User: What is the target, and where does the binder sit on it?

Target sequence: MHRHRHGGGDVLYCLVLDCSASMLRSGRLSLAKGLLAGWLQQIYRQRAQVAVVGFSGREAWVIQAPARAGLANEHWIAPISGGGGTPMGQGLDLADRIMKRFRRRVAHAHIGVWLLTDGRVRRIPPAPVQADFCTIVDFETGRARSGGGLRIARAWDAAHCPADTFEVDAH

Starting binder: MSEKKEKLKKLFDYEAKFNVAKAGGNDEKAVEWLAKALEVRGKTEDAKEYAASIVERLKKDPEKTLEELAEALYEALEE

The predicted pose of the binder on its target:
């Protein structure tokens, strides 16, 4: 008899992925996609839901609508591509619309946002209003950092998770 | 913020840090963050030793180990 696992269906991981040119050229997008793939396997075992939004150029798009995470994710992760600018506000607005719809369908929802970015924005967008928690996964590395990811985290009162121990640019 | 919401907030943060450390091959940091997540759930006896076991077992039997980890971290969060 399975022990009852609380609330997996009422938890949403909303992953917001920066697909800008700086993420692409540095190899950071490839490493972010690898992290996403591993993370989705854990979310699957939690029986939680996942949504994924990408942004680049002048647009944002839904990569994965809210659904129970699956085990076989390569078919939609591998084709993620990028380039161009960093329309982070548009990505977060799209994520907010997704999260608002999720809250209408799911009583007592708990929603976390993980923003995967190198933080190269001119203006810090507002925090997503539908998120209960935010974490900035910061791919910026090197000594000449602008500190954009940390500034976003501070502005949002969000957690900051540097990916420099991941060392995406060292190779 | 309710007790469940407080625990989820910590778990979201520690899980992100665990995943980044694991993906970067930093097993020592992965163990540290996972031990912190286990402590949020009240599994404090030998938390670091158990976390180290999980990190090593993920390399050999990831499917079973991930199921065990999900039970340890997310079972019965309503308190």
């Amino acid at each position: 008899m399975h022990r009852h696992r609380h609330g997996g269906g009422d938890v949403l991981y909303c992953l917001v992925l920066d697909c800008s040119a700086s993420m692409l050229r540095s190899g950071r997008l490839s490493l972010a996609k690898g992290l996403l793939a591993g993370w989705l396997q854990q979310i699957y075992r939690q029986r939680a839901q996942v949504a994924v939004v990408g942004f680049s150029g002048r647009e944002a798009w839904v990569i994965q609508a809210p659904a129970r995470a699956g085990l076989a994710n390569e078919h939609w992760i591998a084709p993620i591509s990028g380039g161009g600018g960093t329309p982070m506000g548009q990505g977060l607005d799209l994520a907010d619309r997704i999260m608002k719809r999720f809250r209408r369908r799911v009583a007592h929802a708990h929603i976390g946002v993980w923003l995967l970015t190198d933080g190269r924005v001119r203006r810090i967008p507002p925090a997503p209003v539908q998120a209960d928690f935010c974490t900035i996964v910061d791919f910026e590395t090197g000594r000449a950092r602008s500190g954009g990811g940390l500034r976003i985290a501070r502005a949002w009162d969000a957690a900051h998770c540097p990916a420099d121990t991941f060392e995406v640019d060292a190779h | 913020m309710s007790e469940k919401k407080e625990k989820l907030k910590k778990l979201f943060d520690y899980e992100a840090k665990f995943n980044v450390a694991k993906a970067g091959g930093n097993d020592e940091k992965a163990v540290e963050w996972l031990a912190k997540a286990l402590e949020v759930r009240g599994k404090t006896e030998d938390a670091k030793e158990y976390a180290a076991s999980i990190v090593e077992r993920l390399k050999k039997d990831p499917e079973k180990t991930l199921e065990e980890l999900a039970e340890a971290l997310y079972e019965a969060l309503e308190e």

Model: The target is a magnesium chelatase subunit ChlD-like protein from Ectothiorhodospira mobilis, possibly a single domain of it. Its site combines a largely hydrophobic surface, including Leu35, Trp39, Trp114, Phe133 and Cys161, with a polar stretch of helix bearing Gln42, Arg45 and Gln46. The 79-residue minibinder lays helix 1 across the former and helix 4 against the latter. All structures and binding effects here are computed, not measured.

User: What happens with binder mutations Lys22 to Tyr and Glu67 to Ala?

Model: The mutant is a far poorer predicted binder than the start. Lys22 only grazes target Gln42, and Glu67 lies at the fringe of target Arg5, Arg45 and Arg47. The mutant cannot be placed reliably, and such light contacts do not explain so large a loss.

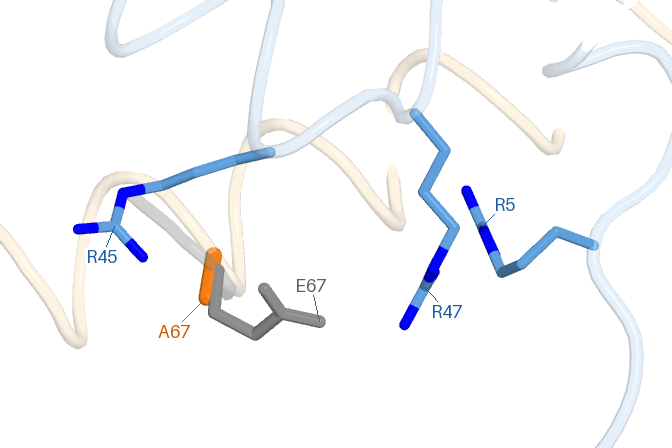
Glu67 to Ala, with the old side chain gray, the new one orange, and target Arg5, Arg45 and Arg47 blue. Here and below, any dashes link polar atoms that lie close in one sampled model; some don't hold up in repeat predictions, and the text doesn't count them.

User: And Lys9 to Ser with Ala70 to Ser?

Model: This pair comes out far behind the start in the prediction. Originally Lys9 rests on target Phe133, and Ala70 on target Arg45 and Gln46. Small, polar serines may weaken that packing, but the mutant's placement is uncertain and neither mutation is isolated.

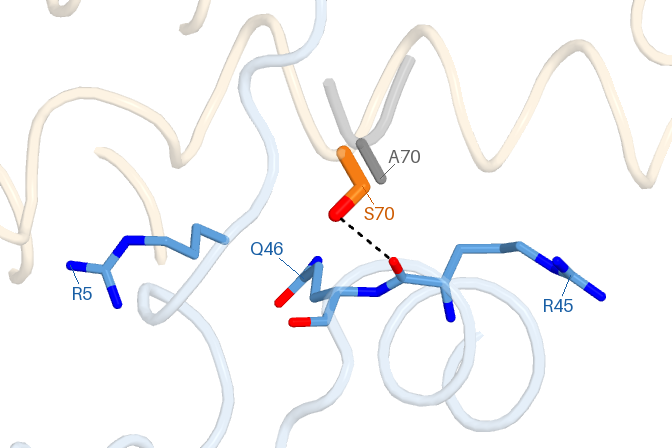
Ala70 to Ser, with target Arg5, Arg45 and Gln46.

User: What about Val20 to Gly?

Model: It is predicted to be very harmful. Val20 nestles against target Leu35, Cys161 and Ala163, whereas the mutant has no dependable binding position. Glycine probably gives up that hydrophobic contact and may also loosen helix 1.

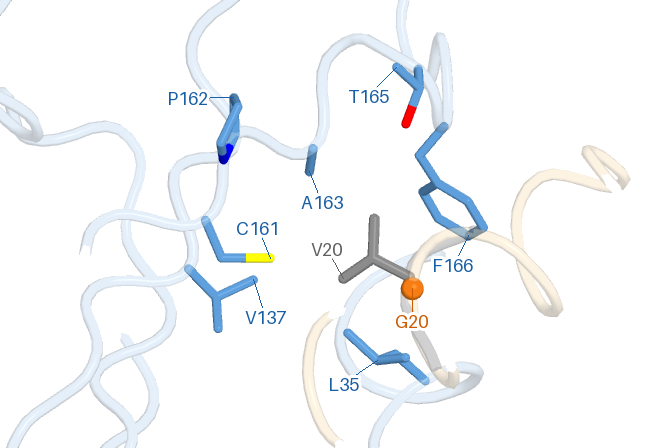
Val20 to Gly, overlaid on the earlier pose, with target Leu35, Cys161 and Ala163.

User: How do Glu63 to Gln and Leu77 to Gly fare?

Model: They make a poorer predicted binder than the start. Glu63 forms a salt bridge with target Arg45, which neutral glutamine cannot keep, and position 77 has no lasting contact either way. The binder shifts: its Tyr74 gains a hydrogen bond to target Gln46, but its Leu66 and Ala70 come away from Arg45. The lost charge pair may matter, as may a helix-weakening glycine.

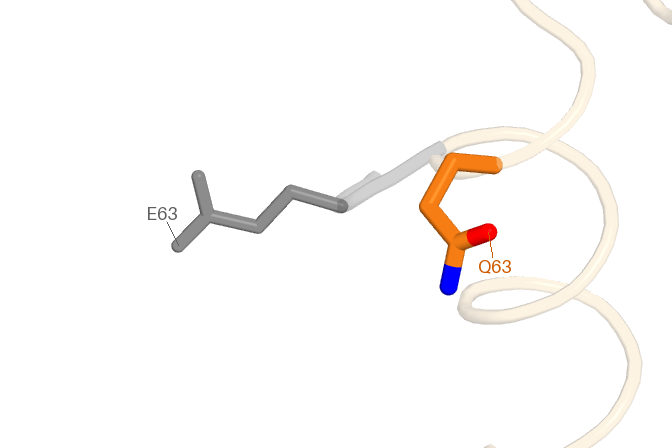
Glu63 to Gln, with the old binder overlaid on the new pose and no target residue near enough to draw.

User: What of Asn19 to Ile plus Glu63 to Trp?

Model: The prediction puts them far behind the start. Asn19 lies against target Trp39 and hydrogen-bonds to Gln42, while binder Glu63 pairs with target Arg45. The replacements cannot reproduce those polar interactions, a possible cause, though no reliable complex emerges.

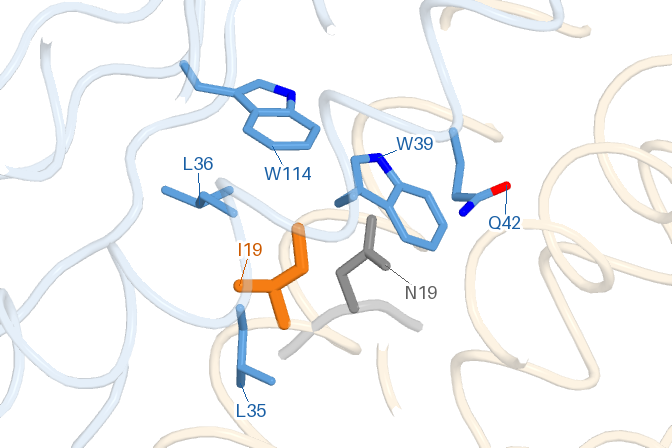
Asn19 to Ile, with target Leu35, Trp39 and Gln42.

User: And Phe18 to Met alone?

Model: That mutant is a much poorer predicted binder. Phe18 only brushes target Gln42, yet with methionine the binder's placement becomes uncertain. The contacts leave this unexplained.

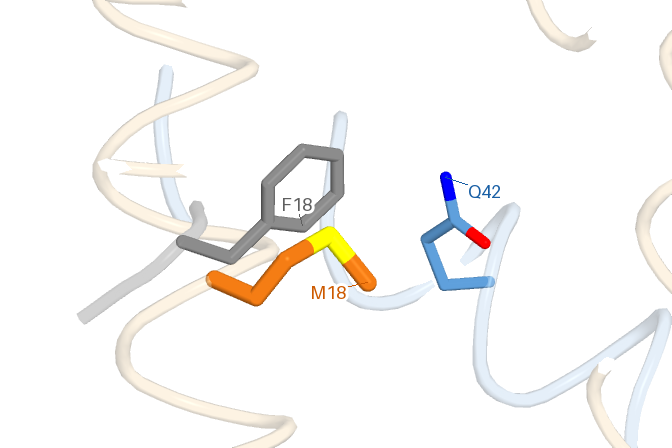
Phe18 to Met, with target Gln42.

User: What do Ala16 to Phe and Tyr74 to Lys do?

Model: Together they are predicted to be very harmful. Ala16 sits against target Trp39 and Trp114, and binder Tyr74 hydrogen-bonds to target Tyr13 and leans on Gln46. A rigid ring may fit badly at 16, or a charge at 74, but there is no trustworthy structure to tell which.

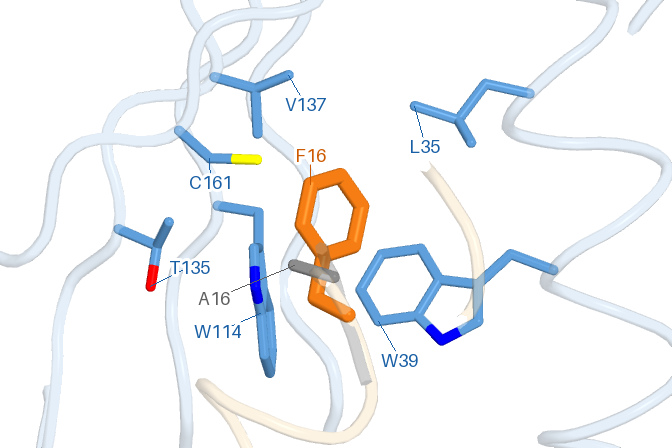
Ala16 to Phe, with target Leu35, Trp39 and Trp114.

User: How about Lys17 to Ser with Val20 to Leu?

Model: This mutant falls far behind the start in the prediction. Both original residues touch target Cys161, and Val20 also meets target Leu35 and Ala163. The mutant finds no convincing position. Leucine may be the wrong shape, or serine too short to replace lysine's packing.

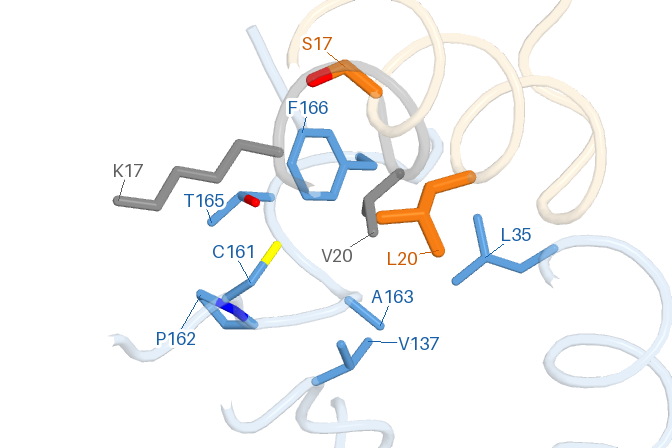
Val20 to Leu and Lys17 to Ser, with target Leu35, Cys161 and Ala163.

User: And Asn19 to Gln with Tyr74 to Met?

Model: This is a better predicted binder and becomes the best design so far, so both mutations carry forward. Gln19 stays against target Trp39 but drops the hydrogen bond to Gln42. Met74 gives up the bond to target Tyr13, keeps contact with Gln46 and reaches Gly7. The binder shifts, bringing its Leu69 onto target Gln42 and its Lys4 off target His110. The flexible side chains may allow a better overall fit, though neither can be credited alone.

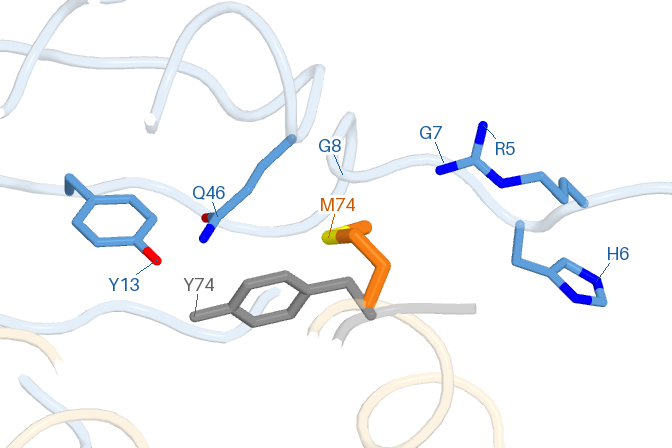
Tyr74 to Met, with target Gly7, Tyr13 and Gln46.

User: From there, what does Gln19 to Phe do?

Model: It is predicted to be very harmful. Gln19 touches target Trp39, and phenylalanine adds target Gly38 and Gln42, so more contact is not enough. Perhaps a bulky ring suits the spot beside polar Gln42 less well than an amide does.

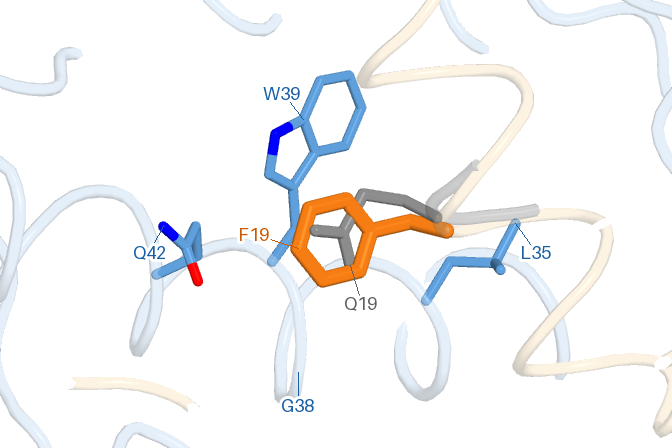
Gln19 to Phe, with target Gly38, Trp39 and Gln42.

User: What about Glu15 to Gln and Asn26 to Leu?

Model: In the prediction they come out behind the best design so far. Glu15 hydrogen-bonds to target Tyr13 and Gln46, and glutamine keeps both and adds Gln42. In a binder loop, Leu26 reaches target Thr165, where asparagine had no stable partner. These apparent gains do not account for the decline.

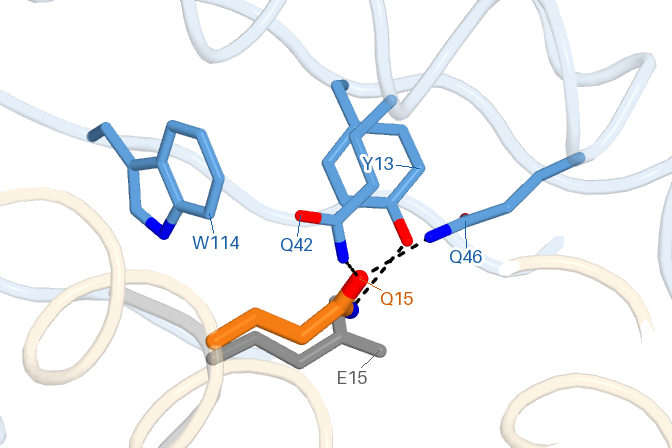
Glu15 to Gln, with target Tyr13, Gln42 and Gln46.

User: And Ala70 to Lys with Leu73 to Val?

Model: The result is a far poorer predicted binder. Ala70 fits against target Arg45 and Gln46, but lysine keeps only Arg45. Val73 loses leucine's faint touch on target Gln42 and Gln46, and binder Leu69 and Met74 also lose those respective partners. A long, positive side chain beside arginine may push helix 4 away, although valine could contribute.

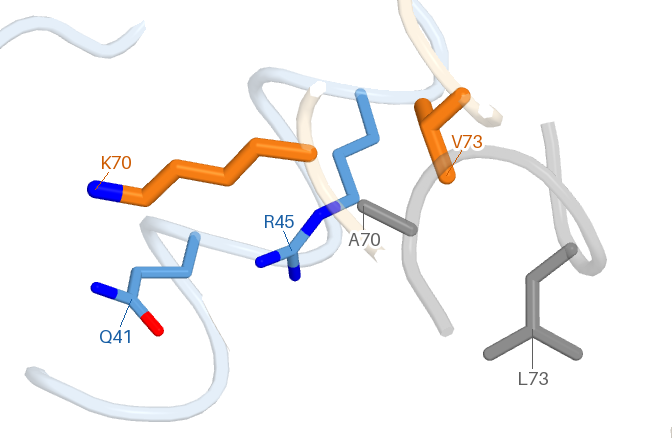
Ala70 to Lys and Leu73 to Val, with the old binder overlaid on the new pose beside target Gln41 and Arg45.

User: How does Leu77 to Ile fare?

Model: It is predicted to be helpful and joins the best design so far. Leu77 has no lasting target contact, while isoleucine settles against target Val11 and His110. Binder Gln19 and Leu66 gain contact with target Gln42, Leu66 also through a backbone hydrogen bond, while binder Leu69 leaves it and Glu15 loses its bond to target Tyr13. Leucine and isoleucine are the same size, so the position of the branch probably matters.

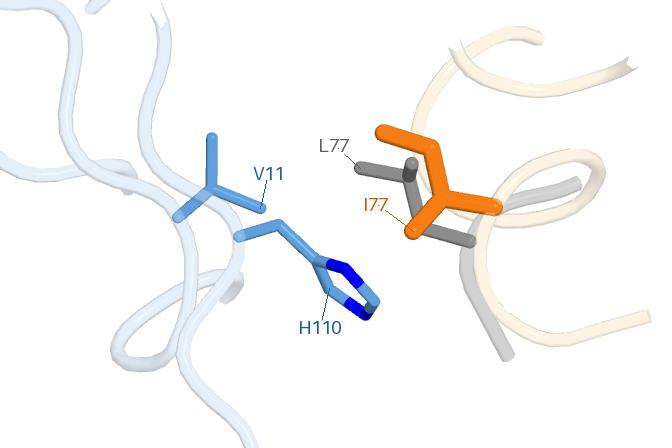
Leu77 to Ile, with target Val11 and His110.

User: What happens with Lys17 to Gly and Glu63 to Val?

Model: They land far behind the best design so far in the prediction. Lys17 lies along target Cys161, and Glu63 forms the salt bridge to target Arg45. The mutant cannot be positioned with confidence, perhaps because both interface helices lose a support.

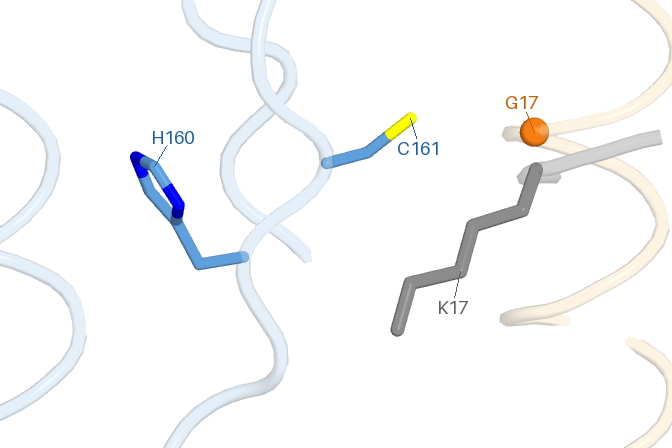
Lys17 to Gly, with target His160 and Cys161.

User: And Gln19 to Lys?

Model: That gives a much poorer predicted binder. Gln19 rests against target Trp39 and Gln42, whereas lysine yields no reliable arrangement. A positive charge may be costly against this partly hydrophobic surface.

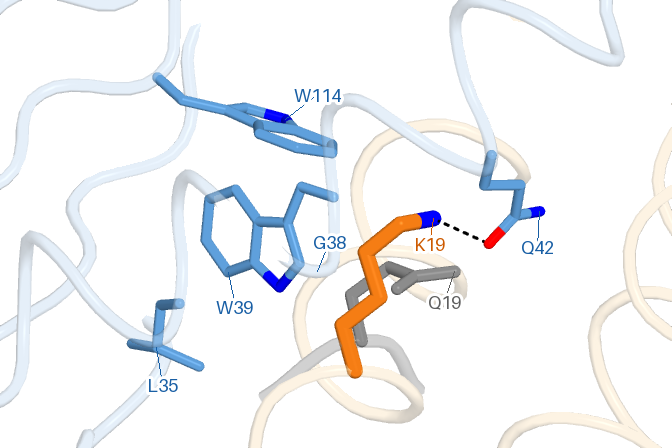
Gln19 to Lys, with target Leu35, Trp39 and Gln42.

User: What about Val20 to Ala?

Model: The mutation is predicted to be very harmful. Valine contacts target Leu35, Cys161 and Ala163, but alanine meets only Phe166. The binder shifts, and despite some new contacts, its Ala16 leaves target Trp39 and its Leu66 leaves target Gln42. Together with the glycine mutant, this suggests that valine's bulk helps seat helix 1.

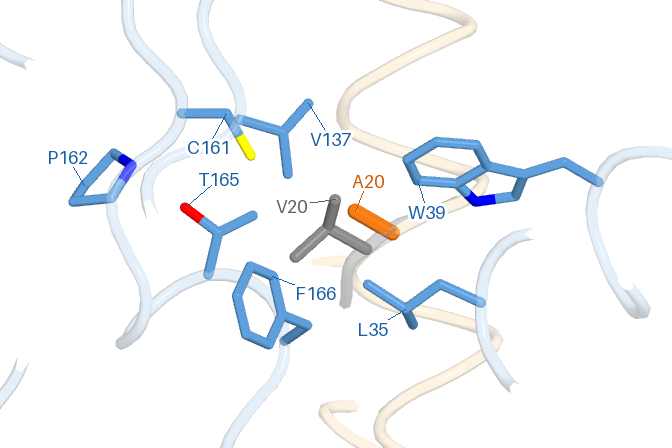
Val20 to Ala, with target Leu35, Cys161 and Phe166.

User: How do Ala16 to Ile and Glu78 to Asn do?

Model: They come out ahead in the prediction, and both are kept. Ala16 touches only target Trp39 in the best design so far, while isoleucine also reaches Leu35, Trp114, Val137 and Cys161. Binder position 78 trades contact with target His6 for a slight touch on Gly7, and binder Gln19 loses target Gln42. Filling the hydrophobic hollow at 16 is the likelier cause, but no mutant isolates it.

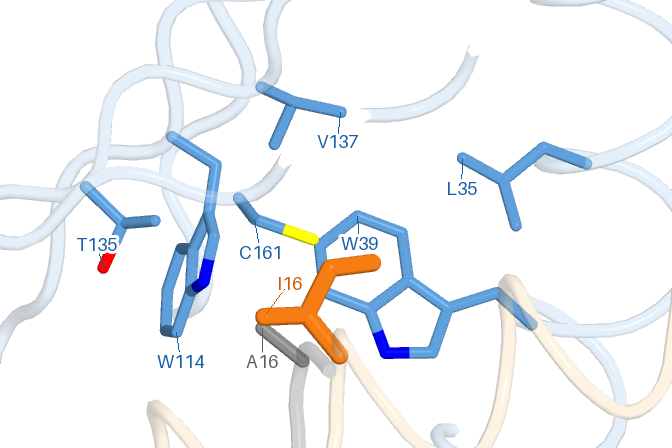
Ala16 to Ile, with target Leu35, Trp39, Trp114, Val137 and Cys161.

User: Which design is best overall?

Model: The one combining Ala16 to Ile, Asn19 to Gln, Tyr74 to Met, Leu77 to Ile and Glu78 to Asn. It is a far better predicted binder than the start, with a confidently modelled interface.

Its sequence: MSEKKEKLKKLFDYEIKFQVAKAGGNDEKAVEWLAKALEVRGKTEDAKEYAASIVERLKKDPEKTLEELAEALMEAINE

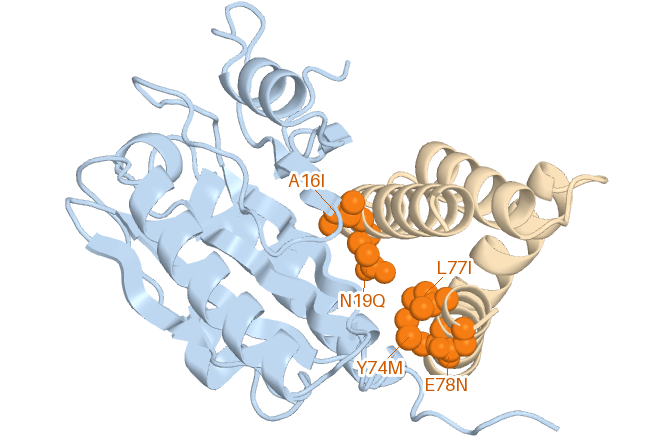
The whole final complex, with the target pale blue, the binder pale orange and side chains that differ from the start as orange spheres.

User: So what does this target want from a binder?

Model: The predictions favor a well-fitted hydrophobic face on helix 1. Binder Phe12, never varied, covers target Val11, Tyr13, Trp114 and Phe133. Isoleucine at 16 fills the space by target Trp39 and Trp114, and valine at 20 meets target Leu35 and Cys161. At 19, beside target Trp39, neutral glutamine is strongly preferred to phenylalanine or lysine. Binder Lys9 and Lys17 add packing on target Phe133 and Cys161.

On helix 4, the favored design has glutamate at 63 to pair with target Arg45, leucine at 66 against target Gln42 and Arg45, a small alanine at 70, methionine at 74 on target Gln46, and isoleucine at 77 on target Val11 and His110. The evidence for 16, 63, 70, 74 and the two lysines comes only from paired mutations, and 66 is untested.

The predictions argue against shrinking binder Val20, putting a ring or positive charge at 19, or replacing Phe18 with methionine. More tentatively, they disfavor glycine elsewhere in these helices, losing the charge at 63, and placing lysine at 70 beside target Arg45.